Antibody Fv design against a Paenibacillus RNA polymerase sigma subunit

A tryptophan on a helix, with a histidine one turn away, is the most distinctive residue of this site on RNA polymerase subunit sigma from Paenibacillus. The target sequence may cover just one domain of the protein, and the binder is an antibody Fv. All structures here are predicted, and every shift in binding is a computer model's judgement of those structures, with nothing measured.

Target: MENELQVLMNNYNCVENTFIHKLSEESFFDFPSFWDYYNSVRVVIKETIDKPLDREISRAISFTHAKILEHIIWEYSDNNLGQIKNFPFDKLHLIIERLSFLVDGYFQGYLIDESNFDEELQNPLFNENV

Starting design: VH: EVQLQQPGPVLVKPGASVRMSCKASGYIFTRKNLNWVKQSHGKSLEWIGIIDPSFGYTKYNQKFKGKATLTVDTSSSTAYMELNSLTSEDSAVYYCTRNLGFIFDAVILHYWGQGTSVTVSS VL: DVVLTQTPLSLPVNIGDQASISCKSTKSLLRPYGQIFLDWYLQKPGQSPQLLIYLVSVRLSGVPDRFSGSGSGTDFTLKISRVEAEDLGVYYCFQGRMPPTFGSGTKLEIK

Co-folded model of the target and the binder:
């Protein structure tokens, strides 16, 4: 969990090479770092499912989620100076769905089985599993 | 690419006010917070305050409450700082600087303007 | 407020020397998940400060790998493995939690 918690906190702090940093500073939707973030939060949820909610982890998850959504909303804004390259318009609803279940899962103490999500957006960590 | 443009040196009289600008370019102005920093001649740096351009929300170093006022004009991507009731203690270089991340209560000062030198002389 | 004290105040060096700058805080900056908002800035003569290292040890892109940051709690260190002429100037540590505070500064200069 320590590595995965560090990935979450690095996204929260907008550290270089994170998904949120690439999204915000490089105007680029980077799928590898998106999945690194997503899968790291899944591990944090799994490792904390039977524990009381921690205020700092709760803030990091909620704040980073809100910032991801804000950048998505800005792509539909009339003021479009920050057009995001590689933006997944055709799969956006699937990304939002996953992120919504991720956040709710943290607070409610569950993880959705990745096989239950739409096959058009497959988690590469689970795509190559038997 | 990200640039914060500040005006050149200004000379002002004691008791007056001064308003200096910080024009941002190379990013979406409302997405990142801006800070102001004072550097007195031969002295260390002092953080003045932070402004969230989206909502105009500010937080000030207690030392500068009542002295400094931070505002923004989002239509021109410009932040402003006004200093009032100037004394020789206010003679300094003033920087605007943009956060790396989005956190309002913990900052990392990523991009800096070139600074505006303010000289208060009687 | 957190006070950051740097030592030395002046650090004369020859080109190629290793340099080490200490920053001590009056309060522990340690957080439960290792999120320490302690950064290092360089101000070259006649220039604005520039970010070198943030979160104790994360080097900003474009900063040479001869710069490294370390520390925890109250004690932090910036190291330059081989000083170059472009490294001369004043170094500041900075803690970024409200209210943010700068260190006293260390002038790196040629002997």
């Amino acid at each position: 969990m320590e590595n995965e918690l560090q990935v979450l906190m690095n996204n929260y702090n907008c550290v270089e090479n994170t998904f949120i940093h690439k999204l915000s500073e490089e105007s680029f939707f980077d799928f590898p770092s998106f999945w690194d973030y997503y899968n790291s939060v899944r591990v944090v949820i799994k490792e904390t499912i039977d524990k009381p909610l921690d205020r700092e982890i709760s803030r990091a998850i909620s704040f980073t989620h809100a910032k991801i959504l804000e950048h998505i909303i800005w792509e539909y804004s009339d003021n479009n100076l920050g057009q995001i390259k590689n933006f997944p318009f055709d799969k956006l609803h699937l990304i939002i769905e996953r992120l919504s279940f991720l956040v709710d899962g943290y607070f409610q103490g569950y993880l959705i089985d990745e096989s239950n999500f739409d096959e058009e957006l497959q988690n590469p960590l689970f795509n190559e599993n038997v | 690419e990200v640039q914060l443009q500040q005006p050149g040196p200004v000379l002002v009289k004691p008791g007056a006010s001064v308003r200096m600008s910080c024009k941002a370019s190379g990013y979406i102005f409302t997405r990142k917070n801006l800070n102001w920093v004072k550097q007195s001649h031969g002295k260390s740096l002092e953080w003045i305050g932070i402004i969230d351009p989206s909502f105009g929300y500010t937080k000030y170093n207690q030392k500068f409450k009542g002295k400094a006022t931070l505002t923004v004009d989002t239509s021109s991507s410009t932040a402003y700082m006004e200093l009032n009731s100037l004394t020789s203690e206010d003679s300094a270089v003033y920087y605007c600087t943009r956060n790396l991340g989005f956190i309002f209560d913990a900052v990392i000062l990523h991009y800096w303007g070139q600074g505006t030198s303010v000289t208060v002389s009687s | 407020d957190v006070v950051l004290t740097q030592t030395p105040l002046s650090l004369p060096v020859n080109i190629g020397d290793q340099a080490s700058i200490s920053c001590k805080s009056t309060k522990s900056l340690l957080r439960p998940y290792g999120q320490i908002f302690l950064d290092w800035y360089l101000q070259k003569p006649g220039q604005s400060p520039q970010l070198l290292i943030y979160l104790v040890s994360v080097r900003l892109s474009g900063v040479p790998d001869r710069f490294s940051g370390s520390g925890s709690g109250t004690d932090f260190t910036l190291k330059i493995s081989r000083v170059e002429a472009e490294d001369l100037g004043v170094y500041y540590c900075f803690q970024g939690r409200m209210p943010p505070t700068f260190g006293s500064g260390t002038k790196l200069e040629i002997k």

Numbering runs sequentially along each chain, without an antibody numbering scheme. Binder residues carry VH or VL, and all others belong to the target. Each candidate is built on, and compared with, the best design so far, called the parent.

In the starting model, VH R31 lies against the tryptophan, W74, and its neighbour H71. CDR-H3 sets VH F102 among S24, F63, K67 and H71. Salt bridges join VH K32 and VH R98 to E25, VH D105 to R59, and VL R31 to E56.

With VH R31F/I103L, the modelled interaction gets stronger. In CDR-H1, the phenylalanine keeps the arginine's contacts with H71 and W74 and adds E70. In CDR-H3, the leucine stays on Y12 but trades polar N13 for aromatic F63, while VH F102 gains C14 and I20. Better nonpolar packing is a plausible cause, though neither change can be credited separately. This candidate becomes the parent.

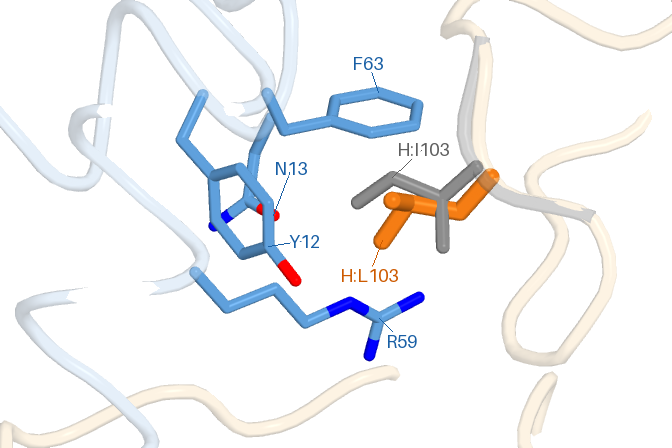
VH I103L near Y12, N13, R59 and F63, with the old side chain gray, the new one orange and target residues blue. The close-ups each come from a single predicted structure, whose polar contacts are dashed; only those that persist from model to model count as bonds in the text.

VH F102Y comes out behind in the prediction. The tyrosine still packs on I20, F63 and K67, but loses C14 and S24 and meets H71 through a hydrogen bond in place of packing. The added hydroxyl probably disturbs a close fit by more than its bond repays. The parent keeps phenylalanine.

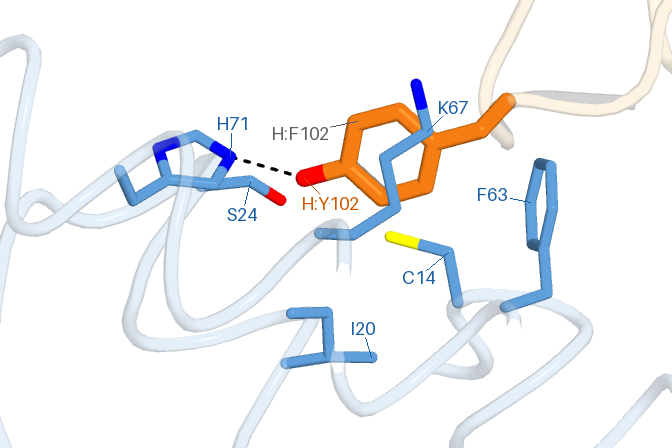
VH F102Y among C14, I20, S24, F63, K67 and H71.

Combining VH I28F with VL Y33N/Y54R/L60K makes predicted affinity much lower, and the candidate is dropped. The model cannot place it reliably, so only the old contacts are known. VL Y33, in CDR-L1, covers L5, D54, E56 and I57 and hydrogen-bonds to D54. Framework residue VL Y54 rests on V15 and bonds to the backbone and side chain of E16. VH I28 touches W74, and VL L60 only grazes E16. Losing both tyrosines is the likeliest cause, but the changes are not separated.

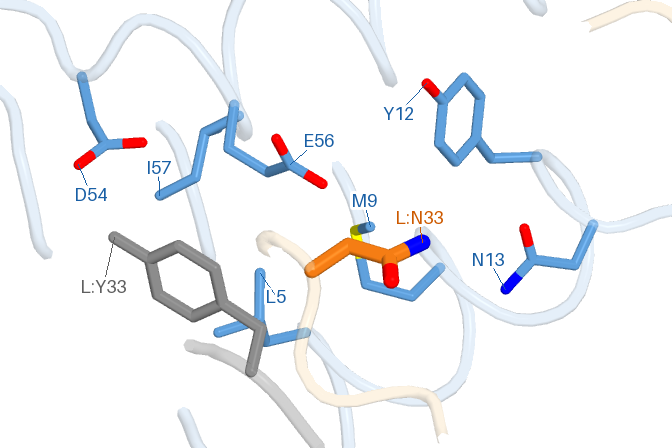
VL Y33N, overlaid on the parent's pose, near L5, M9, D54, E56 and I57.

VH I28R leaves predicted affinity about level. Like the isoleucine, the arginine lies against W74, and it adds a hydrogen bond to N80. An exposed bond competes with water, which may be why it brings no clear gain. The parent stays.

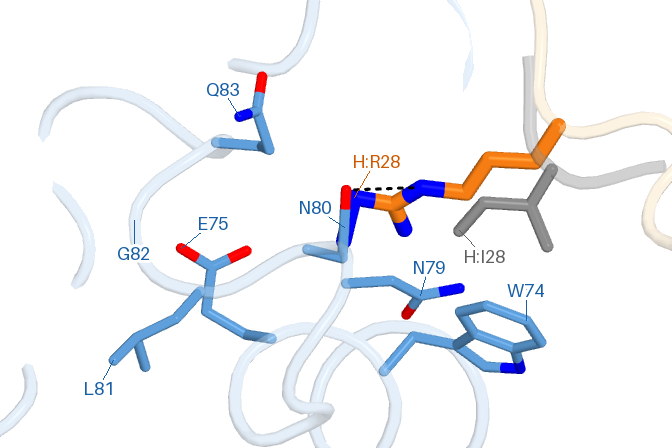
VH I28R near W74, E75, N80 and L81.

For VH F102Y with VL Y33I, the modelled interaction gets weaker. VH Y102 again bonds to H71 and loses S24, though it holds C14 this time. VL I33 keeps packing on D54 and I57 but gives up L5, E56 and the hydrogen bond to D54. Since VH F102Y is unfavorable alone, the cost of the VL change is unclear. Neither is kept.

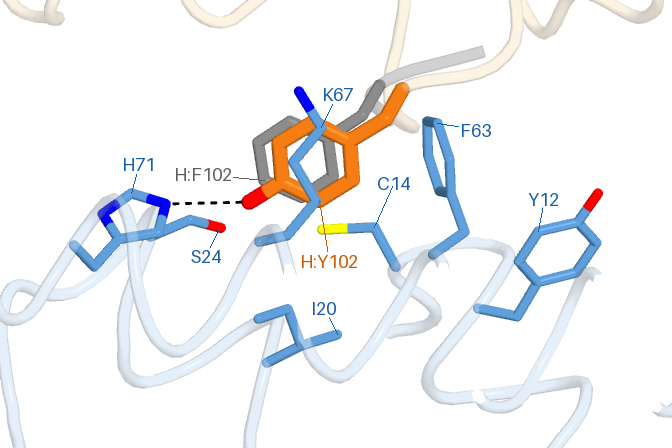
VH F102Y beside Y12, C14, I20, S24, F63, K67 and H71.

VH H110L comes out ahead in the prediction. Neither side chain at this CDR-H3 position has a steady contact with the target, but nearby VH L100 now packs on C14. The effect may be indirect, with leucine helping the loop settle against the surface. The change goes into the parent.

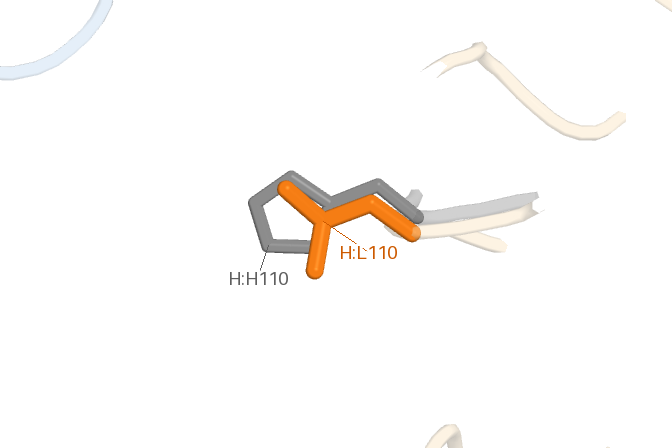
VH H110L, with no target residue close enough to draw.

VL L30E makes little difference to the modelled interaction. This CDR-L1 position stays off the target with either residue, which may explain why it tolerates a charge. VH L100 slips off C14 at no evident cost. The parent is unchanged.

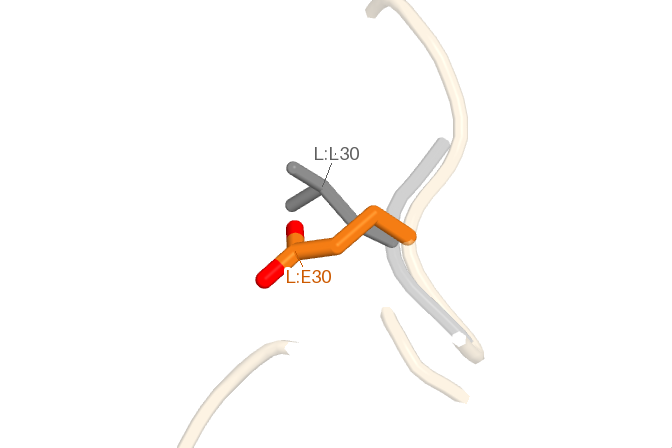
VL L30E, with no target residue in drawing range.

Predicted affinity is far lower for VH L100R with VL R31L. VH R100 exchanges the leucine's packing on C14 for a hydrogen bond to H21, and VL L31 has no steady contact where the arginine paired with E56. VH K32 gains a bond to S24, while VL Y54 loses its bond to the E16 side chain. The missing salt bridge and a bulky charge in CDR-H3 could both contribute. Both changes are discarded.

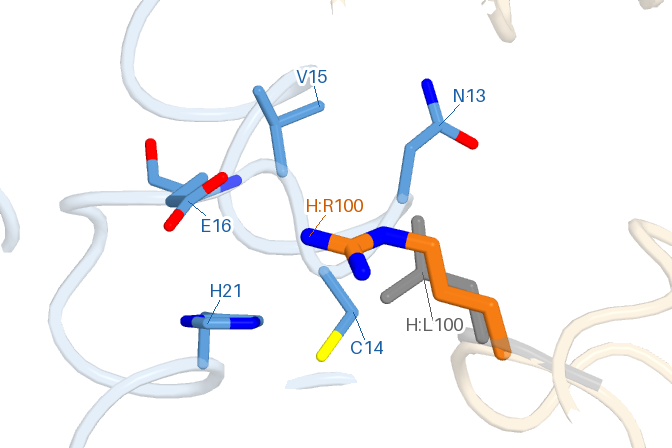
VH L100R near N13, C14, V15, E16 and H21.

VH I28R together with VL L30E/I36T/V58N gives higher predicted affinity. VH R28 stays on W74 but lacks the isoleucine's contact with L81. VL positions 30 and 36 remain off the target, and VL 58, in CDR-L2, only brushes V15 before and after. These contacts do not explain the gain. VH I28R and VL L30E were each neutral alone, so the other two changes or the combination may be responsible. All four enter the parent.

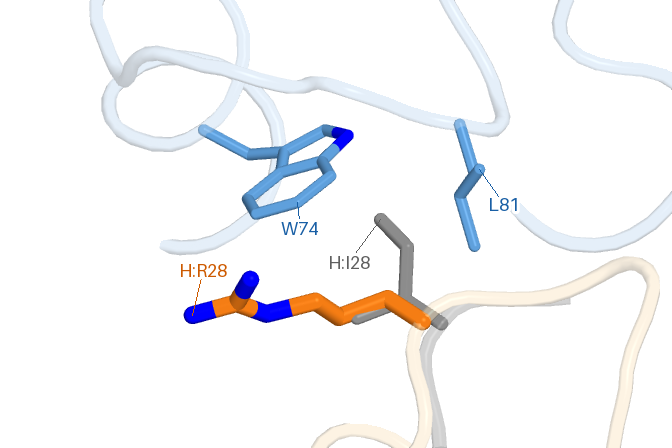
VH I28R beside W74 and L81.

With VH L34I, the prediction hardly moves. The change swaps similar nonpolar side chains at a CDR-H1 position where neither makes steady contact with the target. The parent retains leucine.

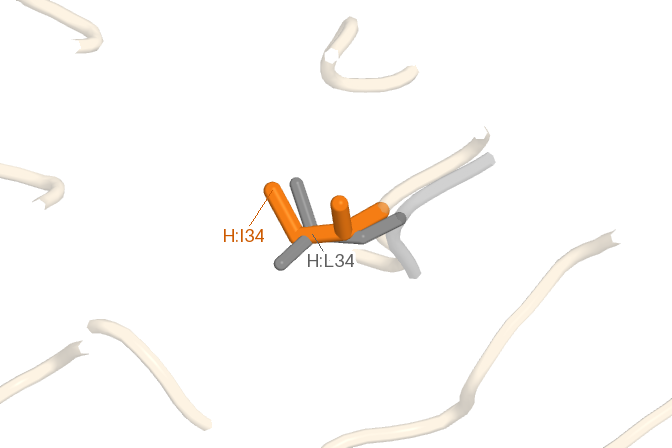
VH L34I, with no target residue near enough to show.

VH F31I comes out roughly even with the parent in the prediction. The isoleucine holds H71 but no longer reaches W74, and VH K32 picks up a hydrogen bond to S24. An aromatic ring therefore seems optional here, although the new bond could be masking a small loss. Phenylalanine stays.

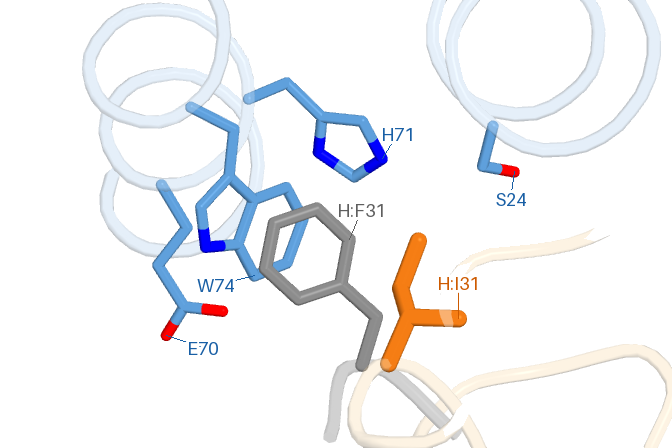
VH F31I near S24, E70, H71 and W74.

Predicted affinity is essentially unchanged by VL S61N. The serine, in CDR-L2, bonds to E16 through its own backbone. Asparagine preserves that link and adds a side-chain hydrogen bond and packing on E16. Pulling polar groups out of water may cancel the benefit, and the change is not carried forward.

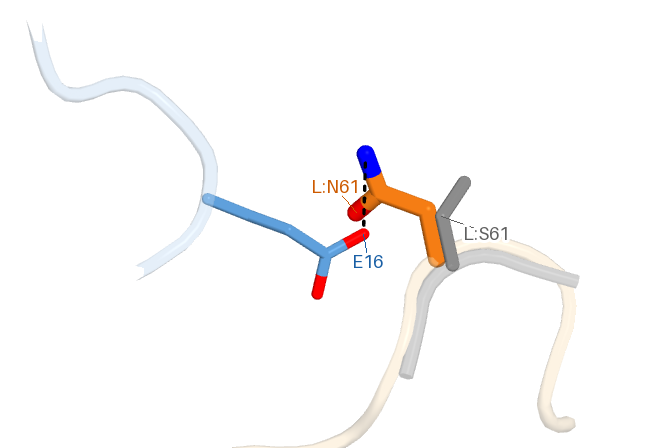
VL S61N next to E16.

VH L100N with VL L60V weakens the modelled interaction. In this parent VH L100 lies loosely against N13, C14, H21 and E25, whereas asparagine bonds to the C14 backbone. VL 60 only skims E16 with either residue. VL L55 gains packing on N13, but VL Y54 loses its bond to the E16 side chain. That loss, or a polar residue at VH 100, may account for the decline. The parent stands.

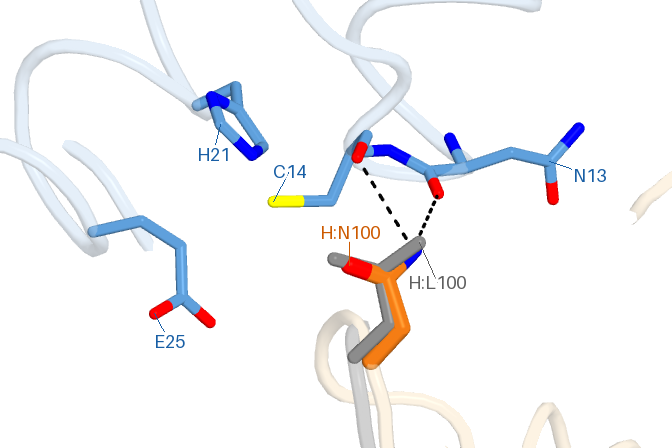
VH L100N among N13, C14, H21 and E25.

VH R98Y/L110N falls far behind in the prediction. At the base of CDR-H3, the salt bridge from VH R98 to E25 becomes a hydrogen bond from a neutral tyrosine, while VH 110 stays at the fringe of E25. VL Y54 again loses its bond to the E16 side chain. A new salt bridge from VH R28 to E75 and packing of VL L55 on N13 do not compensate. The lost charge pair is a likely cause, but the candidate also removes the helpful VH L110. It is set aside.

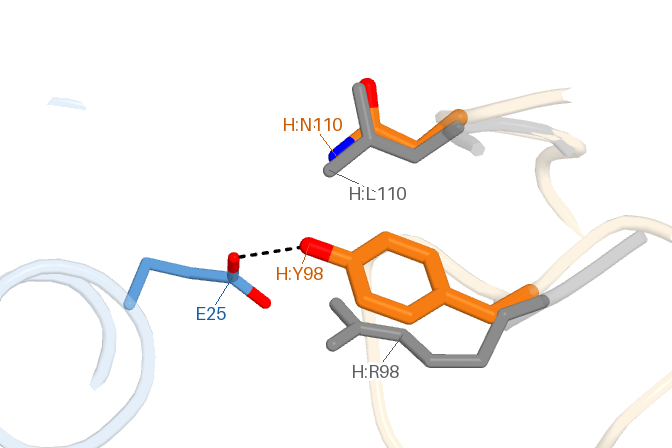
VH R98Y/L110N beside E25.

The modelled interaction gets much weaker with VH R28F/R98N/L100P plus VL L60D, and no dependable bound structure emerges. The changes remove the arginine that pairs with E25, replace the one on W74, put a backbone-restricting proline in CDR-H3, and bring an acid close to acidic E16. Any of these could contribute, and none is kept.

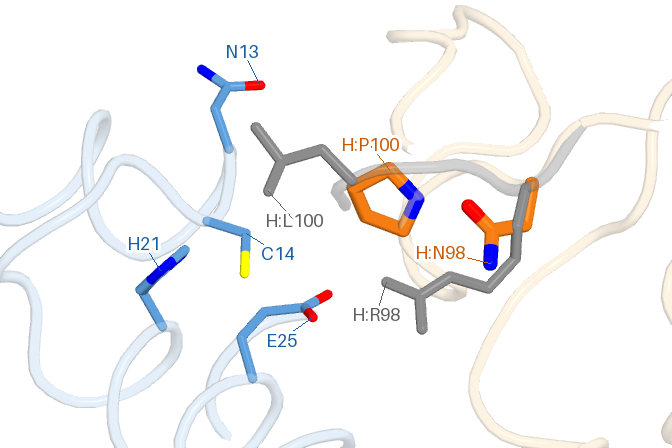
VH L100P/R98N, overlaid on the parent's pose, near N13, C14, H21 and E25.

VH N99Y lowers predicted affinity. Neither residue has a steady target contact, and the salt bridge that appears between VH R28 and E75 does not explain a decline. The larger ring may disturb the shape of CDR-H3. Asparagine remains in the parent.

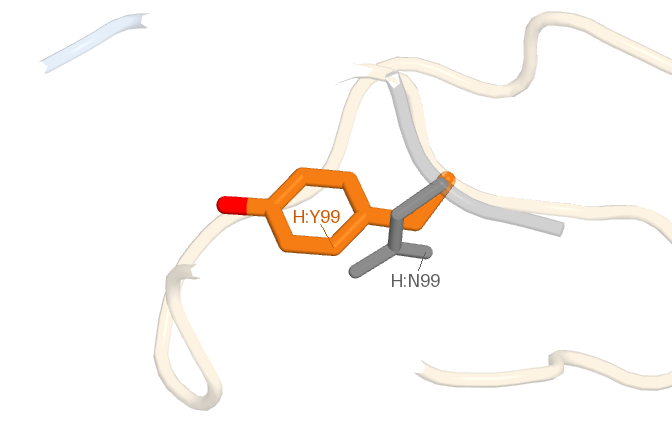
VH N99Y, with no target residue close enough to appear.

VH S54G/I108T is about level with the parent in the prediction. These positions, in CDR-H2 and CDR-H3 respectively, stay off the target, and new packing of VL F37 on N13 brings no evident benefit. The changes are not adopted.

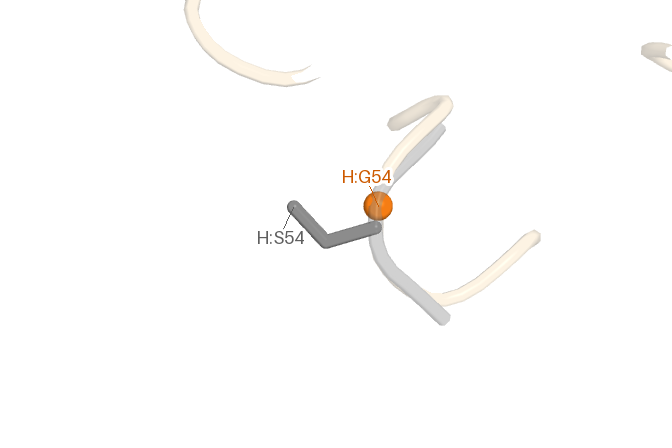
VH S54G, with no target residue within drawing distance.

The best design overall carries VH I28R/R31F/I103L/H110L and VL L30E/I36T/V58N. It comes out far ahead of the starting design in the prediction, with a confidently modelled interface.

Final design: VH: EVQLQQPGPVLVKPGASVRMSCKASGYRFTFKNLNWVKQSHGKSLEWIGIIDPSFGYTKYNQKFKGKATLTVDTSSSTAYMELNSLTSEDSAVYYCTRNLGFLFDAVILLYWGQGTSVTVSS VL: DVVLTQTPLSLPVNIGDQASISCKSTKSLERPYGQTFLDWYLQKPGQSPQLLIYLVSNRLSGVPDRFSGSGSGTDFTLKISRVEAEDLGVYYCFQGRMPPTFGSGTKLEIK

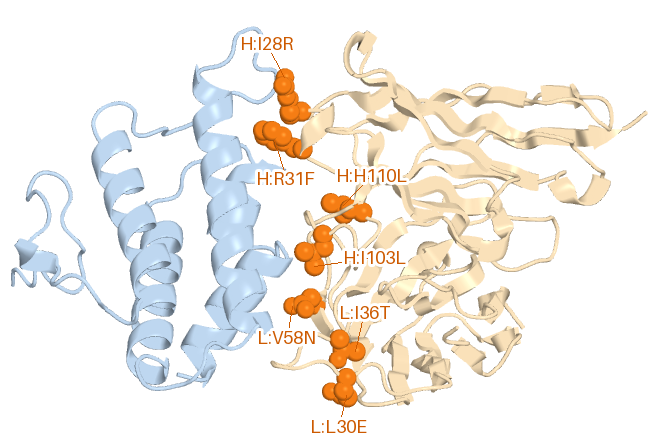
The whole final complex, with the target pale blue, the binder pale orange and side chains that differ from the start as orange spheres.

The predictions favor nonpolar packing from CDR-H3, with phenylalanine at VH 102 against C14, I20, S24, F63, K67 and H71, and leucine at VH 103 on Y12 and F63. Near H71 and W74 there is more latitude: VH 31 takes phenylalanine or isoleucine, and VH 28 arginine or isoleucine. Leucine at VH 110 and asparagine at VH 99 are preferred, apparently for their effect on the loop.

Around this packing, the favored designs keep complementary charges: VH K32 and VH R98 for E25, VL R31 for E56, and VH D105 for R59. They also keep tyrosines at VL 33 and VL 54, which combine packing with hydrogen bonds to D54 and E16. Support for these residues is less direct, since they are either never varied or varied only alongside others.

The predictions argue against tyrosine at VH 102 or VH 99 and, less certainly, against polar or charged residues at VH 100 and removal of the arginines facing E25 and E56. Extra hydrogen bonds at the edge of the site, to N80 or E16, do not by themselves raise predicted affinity.